# Side-chain edits in a minibinder against a DUF3788 protein

A tryptophan lies on a strand of the binding site, offering a broad aromatic ring and a hydrogen-bond donor among other aromatic and polar residues. The target is a DUF3788 domain-containing protein from Bacillota, and the sequence shown may be one domain of it.

Target sequence: MEDKKQLFRDKNVKPTEQLIAESLGEGYVIYQRFIETLENEGISLMDWRYYQDGKAWLSKGEYKWTTTRGTNKVKPIFWLSMWEDFFKVSFHFSEKVRTQLLSLPISEETKETILKAPTNGTKMKFFSVIFDVANDVPLLDIYQIAEFRKHSI

Starting minibinder, 93 residues: MTLEELEKEGEGYLNDFFEIFKKREGKNEETDKIHKEYLKKQRKELKEFLEKNGKITRKDLYKELIKLLEGYAEIYNGQLFDDFKFYLDYDYN

Backbone model:
Amino acid sequence: MEDKKQLFRDKNVKPTEQLIAESLGEGYVIYQRFIETLENEGISLMDWRYYQDGKAWLSKGEYKWTTTRGTNKVKPIFWLSMWEDFFKVSFHFSEKVRTQLLSLPISEETKETILKAPTNGTKMKFFSVIFDVANDVPLLDIYQIAEFRKHSI
Amino acid sequence: MTLEELEKEGEGYLNDFFEIFKKREGKNEETDKIHKEYLKKQRKELKEFLEKNGKITRKDLYKELIKLLEGYAEIYNGQLFDDFKFYLDYDYN
């Protein structure tokens, strides 16, 4: 990606829908569709929270359910951040599932990204799959990966 | 697992936690200093826990690792802590 910058980095200015719309411009309608589709699939956004370790406000896609014993569970699906004219969707996976991800009905471009993603850690081996979303092209792949995450580890 | 093996595995996870954070943050001298001091503290506390409790299960080790890093999350609103708990649950289960 060129030299676009991450937004919402002032701890005193919590993101609002107006600020998000201003930061995304024409991409705001794509963002709204993304959120609506996720909610229909049971994935909701965490309220925006400032994280000192990244010095930015982030949101998180969460899948919530209640076990048959009545225990409420929450599973993190992806991280969401706002950038100049696009939003970023970041998935973090255990190396144990890389092959399963590659078998999903996703684009060859996304499979190449997954193949090239570096493994991090020595004990906790993980990799990241990151999408820069400025239009609707990556959305179907994102939905496939998010659905996979709901049912895998 | 021997006590030595448990200590090595626990230190490995602590090291991984902070190395993942450094890759996400990029190089930052102030943040690197804070992480180095916190990692040193957490390694010491892990060693003390193992010396006090002797041989424990891998499940108990993971519970202690989560407890040790919870304090960091309270200080830094640790985005990484949520991911770390998820990864440990995956490896454990």
């Amino acid at each position: 990606m060129e030299d676009k910058k991450q937004l919402f980095r002032d701890k005193n200015v919590k993101p609002t829908e107006q600020l998000i719309a201003e930061s995304l411009g024409e991409g705001y309608v794509i963002y709204q569709r993304f959120i609506e589709t996720l909610e229909n699939e049971g994935i909701s956004l965490m309220d925006w929270r400032y994280y000192q370790d990244g010095k930015a406000w982030l949101s998180k896609g969460e899948y919530k359910w209640t076990t048959t014993r009545g225990t409420n569970k929450v599973k993190p699906i992806f991280w969401l951040s706002m950038w100049e004219d696009f939003f970023k969707v970041s998935f973090h996976f255990s190396e144990k599932v890389r092959t399963q991800l590659l078998s999903l009905p996703i684009s060859e471009e996304t499979k190449e990204t997954i193949l090239k993603a570096p493994t991090n850690g020595t004990k906790m081996k993980f990799f990241s799959v990151i999408f820069d979303v400025a239009n609707d092209v990556p959305l179907l792949d994102i939905y496939q990966i998010a659905e996979f995450r709901k049912h895998s580890i | 697992m021997t006590l030595e093996e448990l200590e090595k595995e626990g230190e490995g996870y602590l090291n991984d936690f902070f190395e993942i954070f450094k890759k996400r943050e990029g190089k930052n001298e102030e943040t690197d200093k804070i992480h180095k001091e916190y990692l040193k503290k957490q390694r010491k506390e892990l060693k003390e826990f193992l010396e006090k409790n002797g041989k424990i299960t891998r499940k108990d080790l993971y519970k202690e690792l989560i407890k040790l890093l919870e304090g960091y999350a309270e200080i830094y609103n640790g985005q990484l802590f949520d991911d770390f708990k998820f990864y440990l649950d995956y490896d454990y289960n």

Every outcome here comes from scoring a predicted structure, and nothing is measured. The variants form a ranked series: each round edits the working design, the best binder so far, and only a variant that scores above it replaces it. Edited positions always belong to the binder.

## The aromatic residues of helix 4

Round 1 changes F to P at position 86 and scores below the starting design. The phenylalanine, in helix 4, rests against target K75, P76, R149 and I153. Proline removes the ring and probably distorts the helix, though the variant cannot be placed reliably on the target.

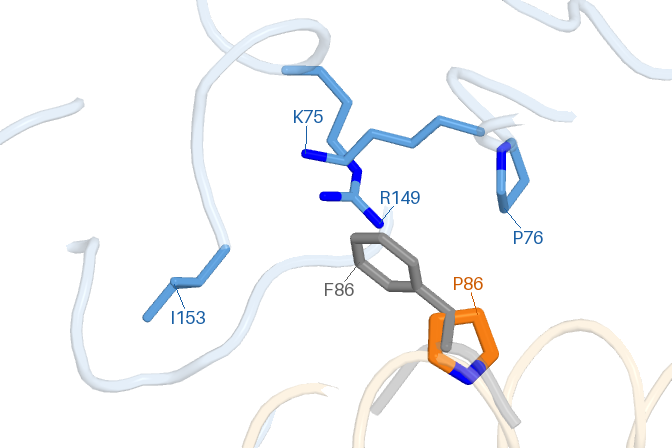
F to P at position 86, with the old side chain gray, the new one orange, and target K75, P76, R149 and I153 blue. Each close-up shows one of several predicted models, with close polar atoms joined by dashes; only those that persist from model to model count as bonds in the text.

Round 2 combines Y to G at position 72 with Y to S at position 87, and also scores below the start. Binder Y72, in a loop, only grazes target D53, whereas Y87 in helix 4 lies against target S94, M124 and F126. Losing that packing may matter, but the edits are not separated and the variant has no dependable pose.

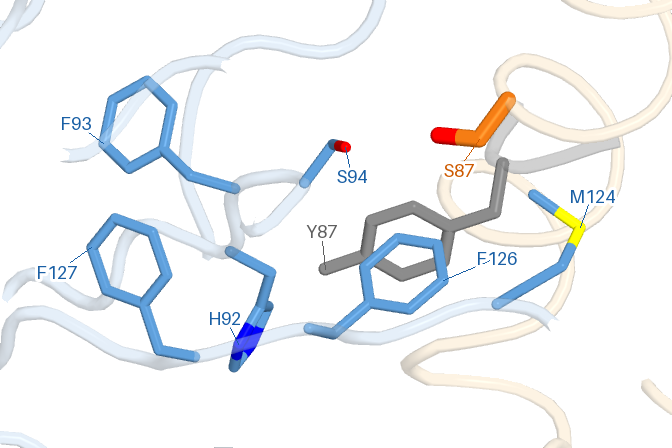
Y to S at position 87, near target S94, M124 and F126.

## Helix 1 and the loop leading into helix 4

In round 3, G to T at position 78 scores above the start and becomes the working design. The loop glycine hardly meets target Y51 and D53, while threonine packs against D53 and hydrogen-bonds to it. Binder R24 also gains a salt bridge to target D53, and binder N77 a backbone hydrogen bond with target Q52. The benefit may come from this wider adjustment more than from the hydroxyl itself.

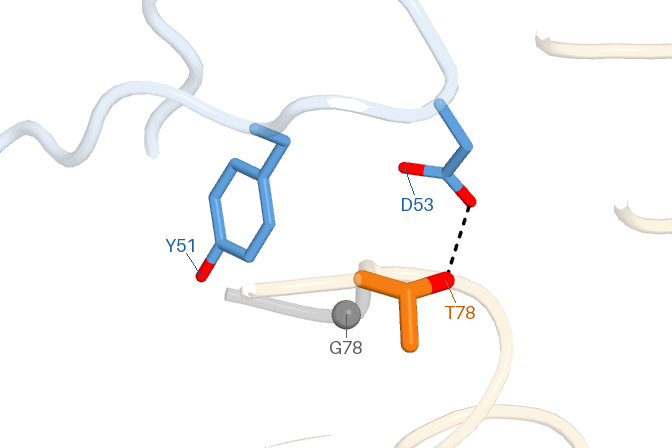
G to T at position 78, beside target Y51 and D53.

Round 4 pairs D to N at position 16 with Y to Q at position 87 and scores about level with the working design. In helix 1, asparagine keeps the hydrogen bonds to the backbone of target K123 and M124 but loses those to T122. Glutamine still meets target M124 and F126, trading S94 for I153. Contacts elsewhere are both gained and lost, so the effects may offset each other.

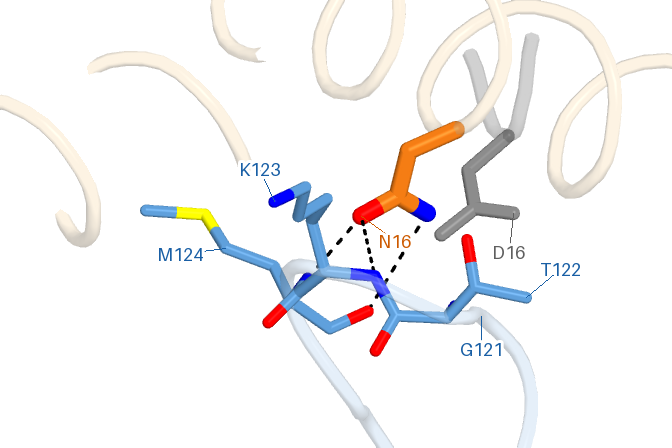
D to N at position 16, against target G121, T122, K123 and M124.

Round 5, N to E at position 77, leaves the score about unchanged. This loop residue gives up hydrogen bonds to target R49 and the Y50 backbone, and glutamate forms no salt bridge in their place. Its backbone pairing with target Q52 survives, suggesting that this matters more than the side-chain bonds.

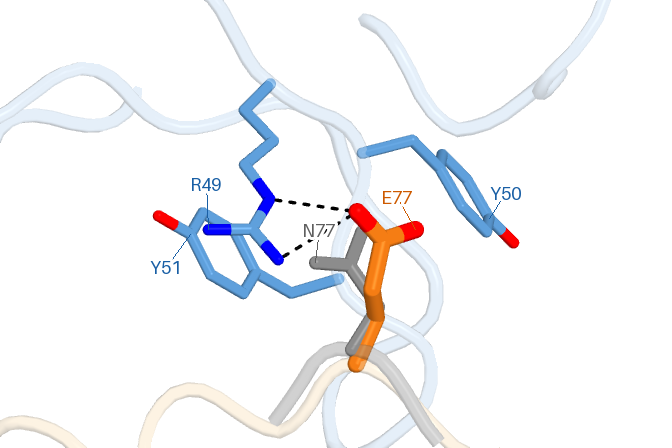
N to E at position 77, near target R49, Y50 and Y51.

With Q to L at position 79, round 6 scores below the working design. The glutamine, at the start of helix 4, lies against target Y51 and W79, and its backbone bonds to D53. Leucine touches target Y51 and D53 but loses that bond and the tryptophan contact. Its shape may fit poorly against W79.

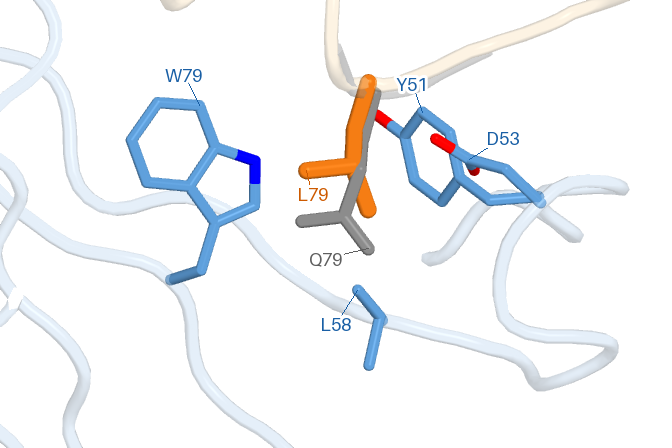
Q to L at position 79, among target Y51, D53, L58 and W79.

Round 7 changes T to Y at position 78 and roughly ties the working design. The ring leans on target Q52 and D53 without threonine's hydrogen bond. The loop appears to have room for bulk but to gain nothing from it.

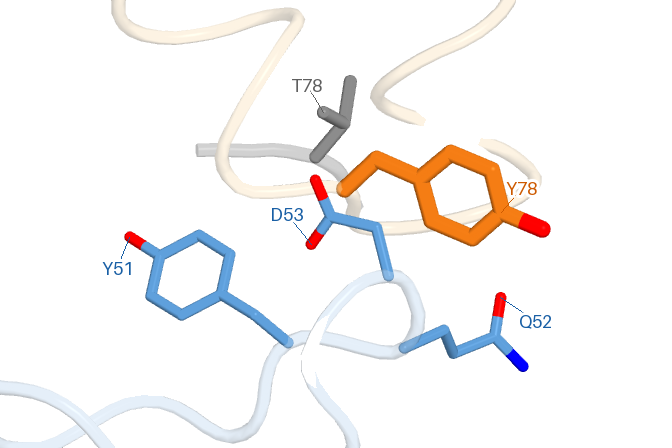
T to Y at position 78, beside target Y51, Q52 and D53.

Round 8, F to L at position 21, scores far above the working design and is carried forward. Both side chains touch target D53 from helix 1, so the direct contact does not explain the gain. Binder E25 now meets target D53, and binder N77 adds contacts with target Y51 and Q52, although binder T78 and Y90 each lose an interaction. The smaller leucine may let its neighbors settle more favorably.

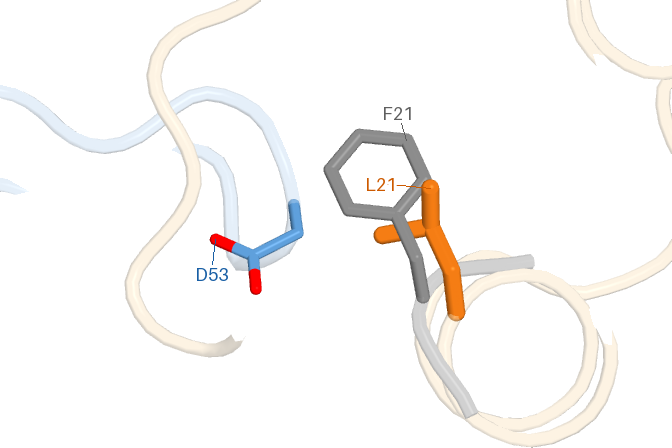
F to L at position 21, next to target D53.

## Helix 4 against the target's strands

In round 9, Q to I at position 79 scores about the same as the working design. Isoleucine retains the packing against target Y51, L58 and W79, though the backbone bond to D53 goes. Unlike leucine here, it keeps the tryptophan contact, which may be why it is tolerated.

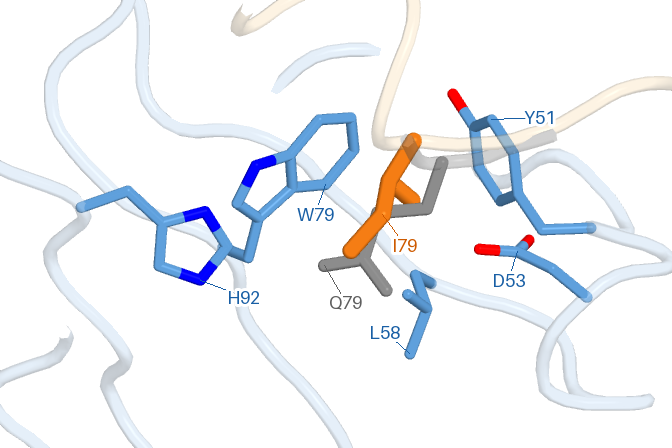
Q to I at position 79, among target Y51, L58 and W79.

Round 10 changes D to I at position 83, scores above the working design and replaces it. Aspartate hydrogen-bonds to target W79 and lies against W79 and H92. Isoleucine gives up the bond, keeps the packing and reaches target F126, which binder L80 now touches too. A hydrocarbon probably suits this aromatic patch better than a carboxylate, which is costly to remove from water.

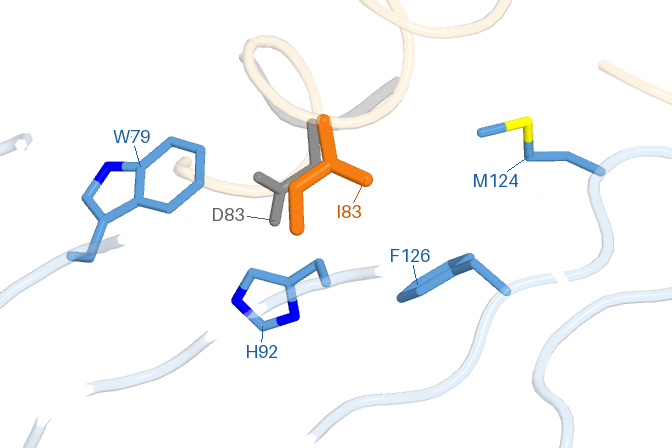
D to I at position 83, facing target W79, H92, M124 and F126.

## The polar contacts around the aromatic patch

Round 11, N to L at position 77, scores far below the working design. Asparagine hydrogen-bonds to target R49, Y50 and Q52, whereas leucine holds no lasting contact and the binder shifts. Since glutamate keeps the backbone pairing with target Q52 and is tolerated, losing that pairing is a plausible cause.

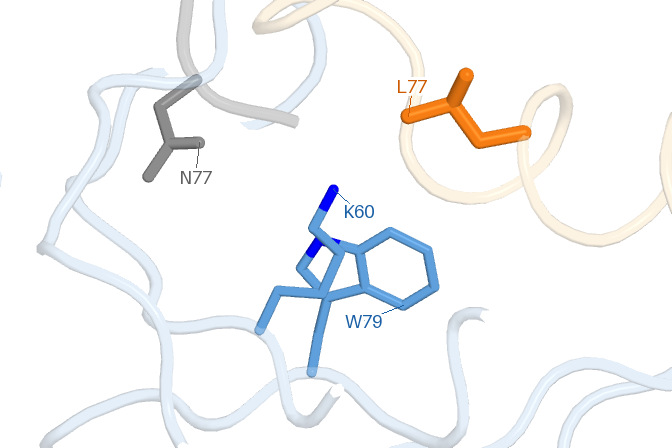
N to L at position 77, with the old binder overlaid on the new pose and target K60 and W79 shown.

Round 12 makes two edits, D to L at position 16 and L to M at position 80, and scores below the working design. Leucine cannot reproduce the aspartate's hydrogen bonds to target T122, K123 and M124. Methionine, in helix 4, loses target F126 and only brushes D53. The binder moves, and its Y13 leaves target K123 and M124. Either edit could contribute.

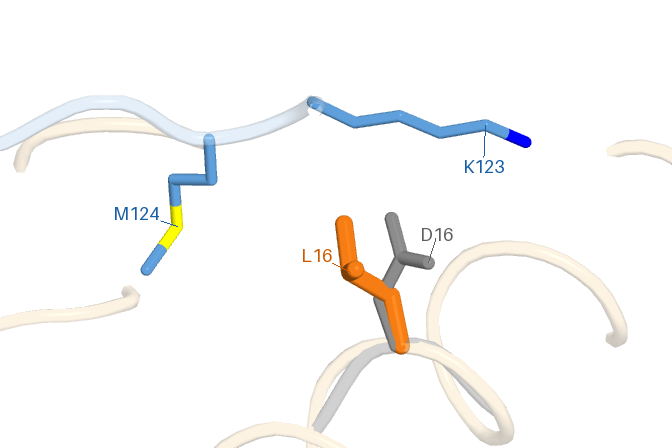
D to L at position 16, near target K123 and M124, with the old binder overlaid on the new pose.

In round 13, T to G at position 78 scores on a par with the working design, so threonine stays. Its bond and packing with target D53 disappear, while binder Y76 and L80 gain hydrogen bonds to target Q52 and D53, respectively. The advantage in round 3 apparently depends on the surrounding sequence.

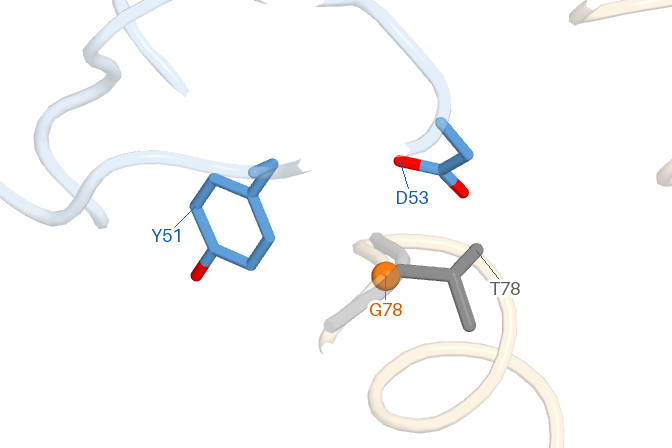
T to G at position 78, beside target Y51 and D53.

Round 14, L to N at position 80, also scores about level. Asparagine barely reaches target D53, and binder positions 80 and 83 both lose contact with target F126. Their packing on that ring therefore seems dispensable, or is offset by new contacts from binder E9 and R24.

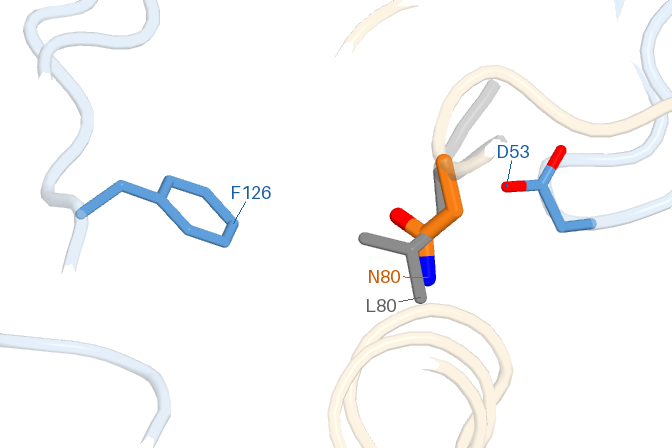
L to N at position 80, near target D53 and F126.

## Along helix 4 and its preceding loop

Round 15 combines I to H at position 83 with F to Y at position 86 and scores below the working design. Histidine hydrogen-bonds to target H92 but loses F126. Tyrosine keeps the phenylalanine's packing and adds bonds to target K75 and the S152 backbone. Other polar contacts disappear, including the salt bridge from binder D82 to target R49. The new bonds may not repay the cost of burying polar groups, but neither edit is tested alone.

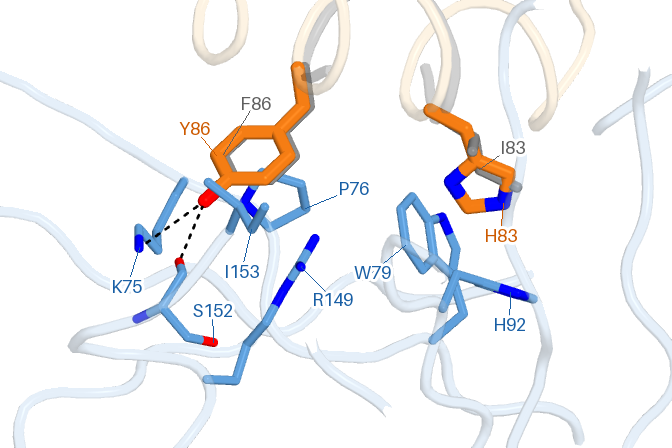
I to H at position 83 and F to Y at position 86, with target K75, W79, H92 and S152.

Round 16 changes T to I at position 78, with little effect on the score. Isoleucine still rests on target D53 without the hydrogen bond, consistent with a permissive position.

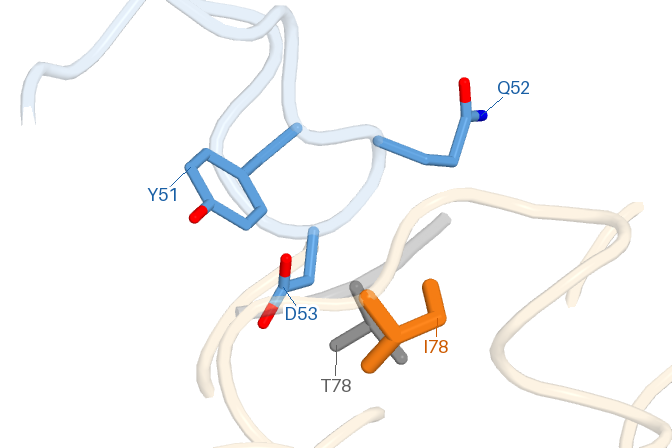
T to I at position 78, beside target Y51, Q52 and D53.

In round 17, Q to V at position 79 and D to G at position 82 together score above the working design, and both are kept. Valine preserves the packing on target Y51 and W79 and the backbone bond to D53, losing the bond to H92. Glycine gives up a salt bridge to target R49, a bond to Y51 and most contact with W79. The backbones of binder L80 and Y92 gain bonds to target D53 and K96, respectively. Having fewer polar groups beside the tryptophan may help, though the credit belongs to the pair.

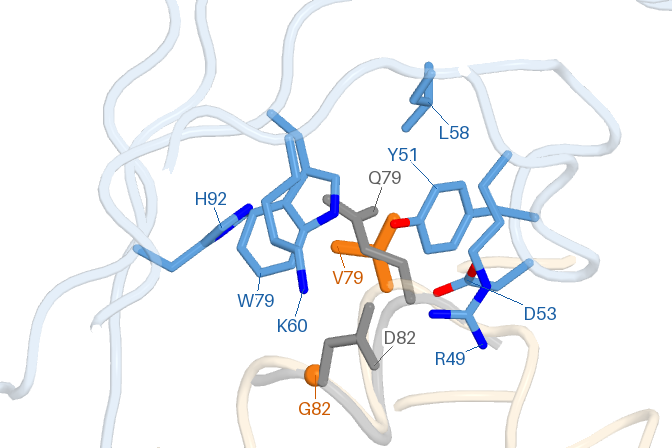
Q to V at position 79 and D to G at position 82, among target R49, Y51, D53, W79 and H92.

## The whole interface

The round 17 variant is the best of the series and scores far above the start, with a confidently predicted interface. It differs from the start at binder L21, T78, V79, G82 and I83.

Final sequence: MTLEELEKEGEGYLNDFFEILKKREGKNEETDKIHKEYLKKQRKELKEFLEKNGKITRKDLYKELIKLLEGYAEIYNTVLFGIFKFYLDYDYN

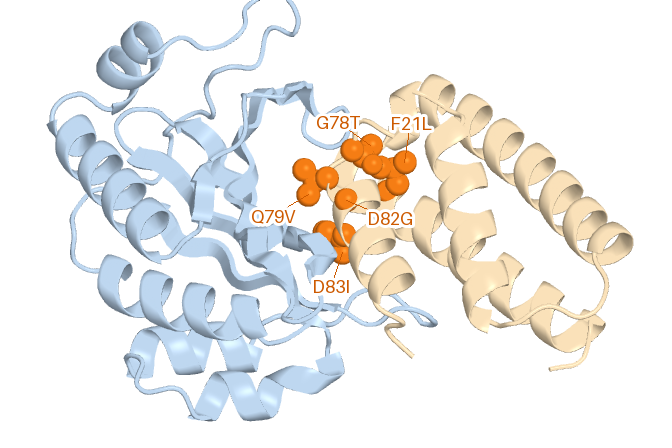
The final complex, with the target pale blue, the binder pale orange and side chains that differ from the start as orange spheres.

The predictions favor a binder that covers target Y51, W79 and H92 with compact nonpolar side chains from helix 4: isoleucine at position 83, and valine at 79 together with glycine at 82. The best design also keeps F86 against target K75, P76, R149 and I153, and Y87 against target S94 and M124, although glutamine at 87 is tolerated in a paired edit.

Around that patch, the predictions favor polar residues at binder position 77, preserving the backbone pairing with target Q52, and at position 16, bonding to the backbone of target K123 and M124. Leucine is strongly preferred to phenylalanine at 21, while 78 accepts varied side chains. The edits to avoid are leucine at 77 or 79 and proline at 86. Leucine at 16, serine at 87 and histidine at 83 are suspect, but only on the evidence of paired edits.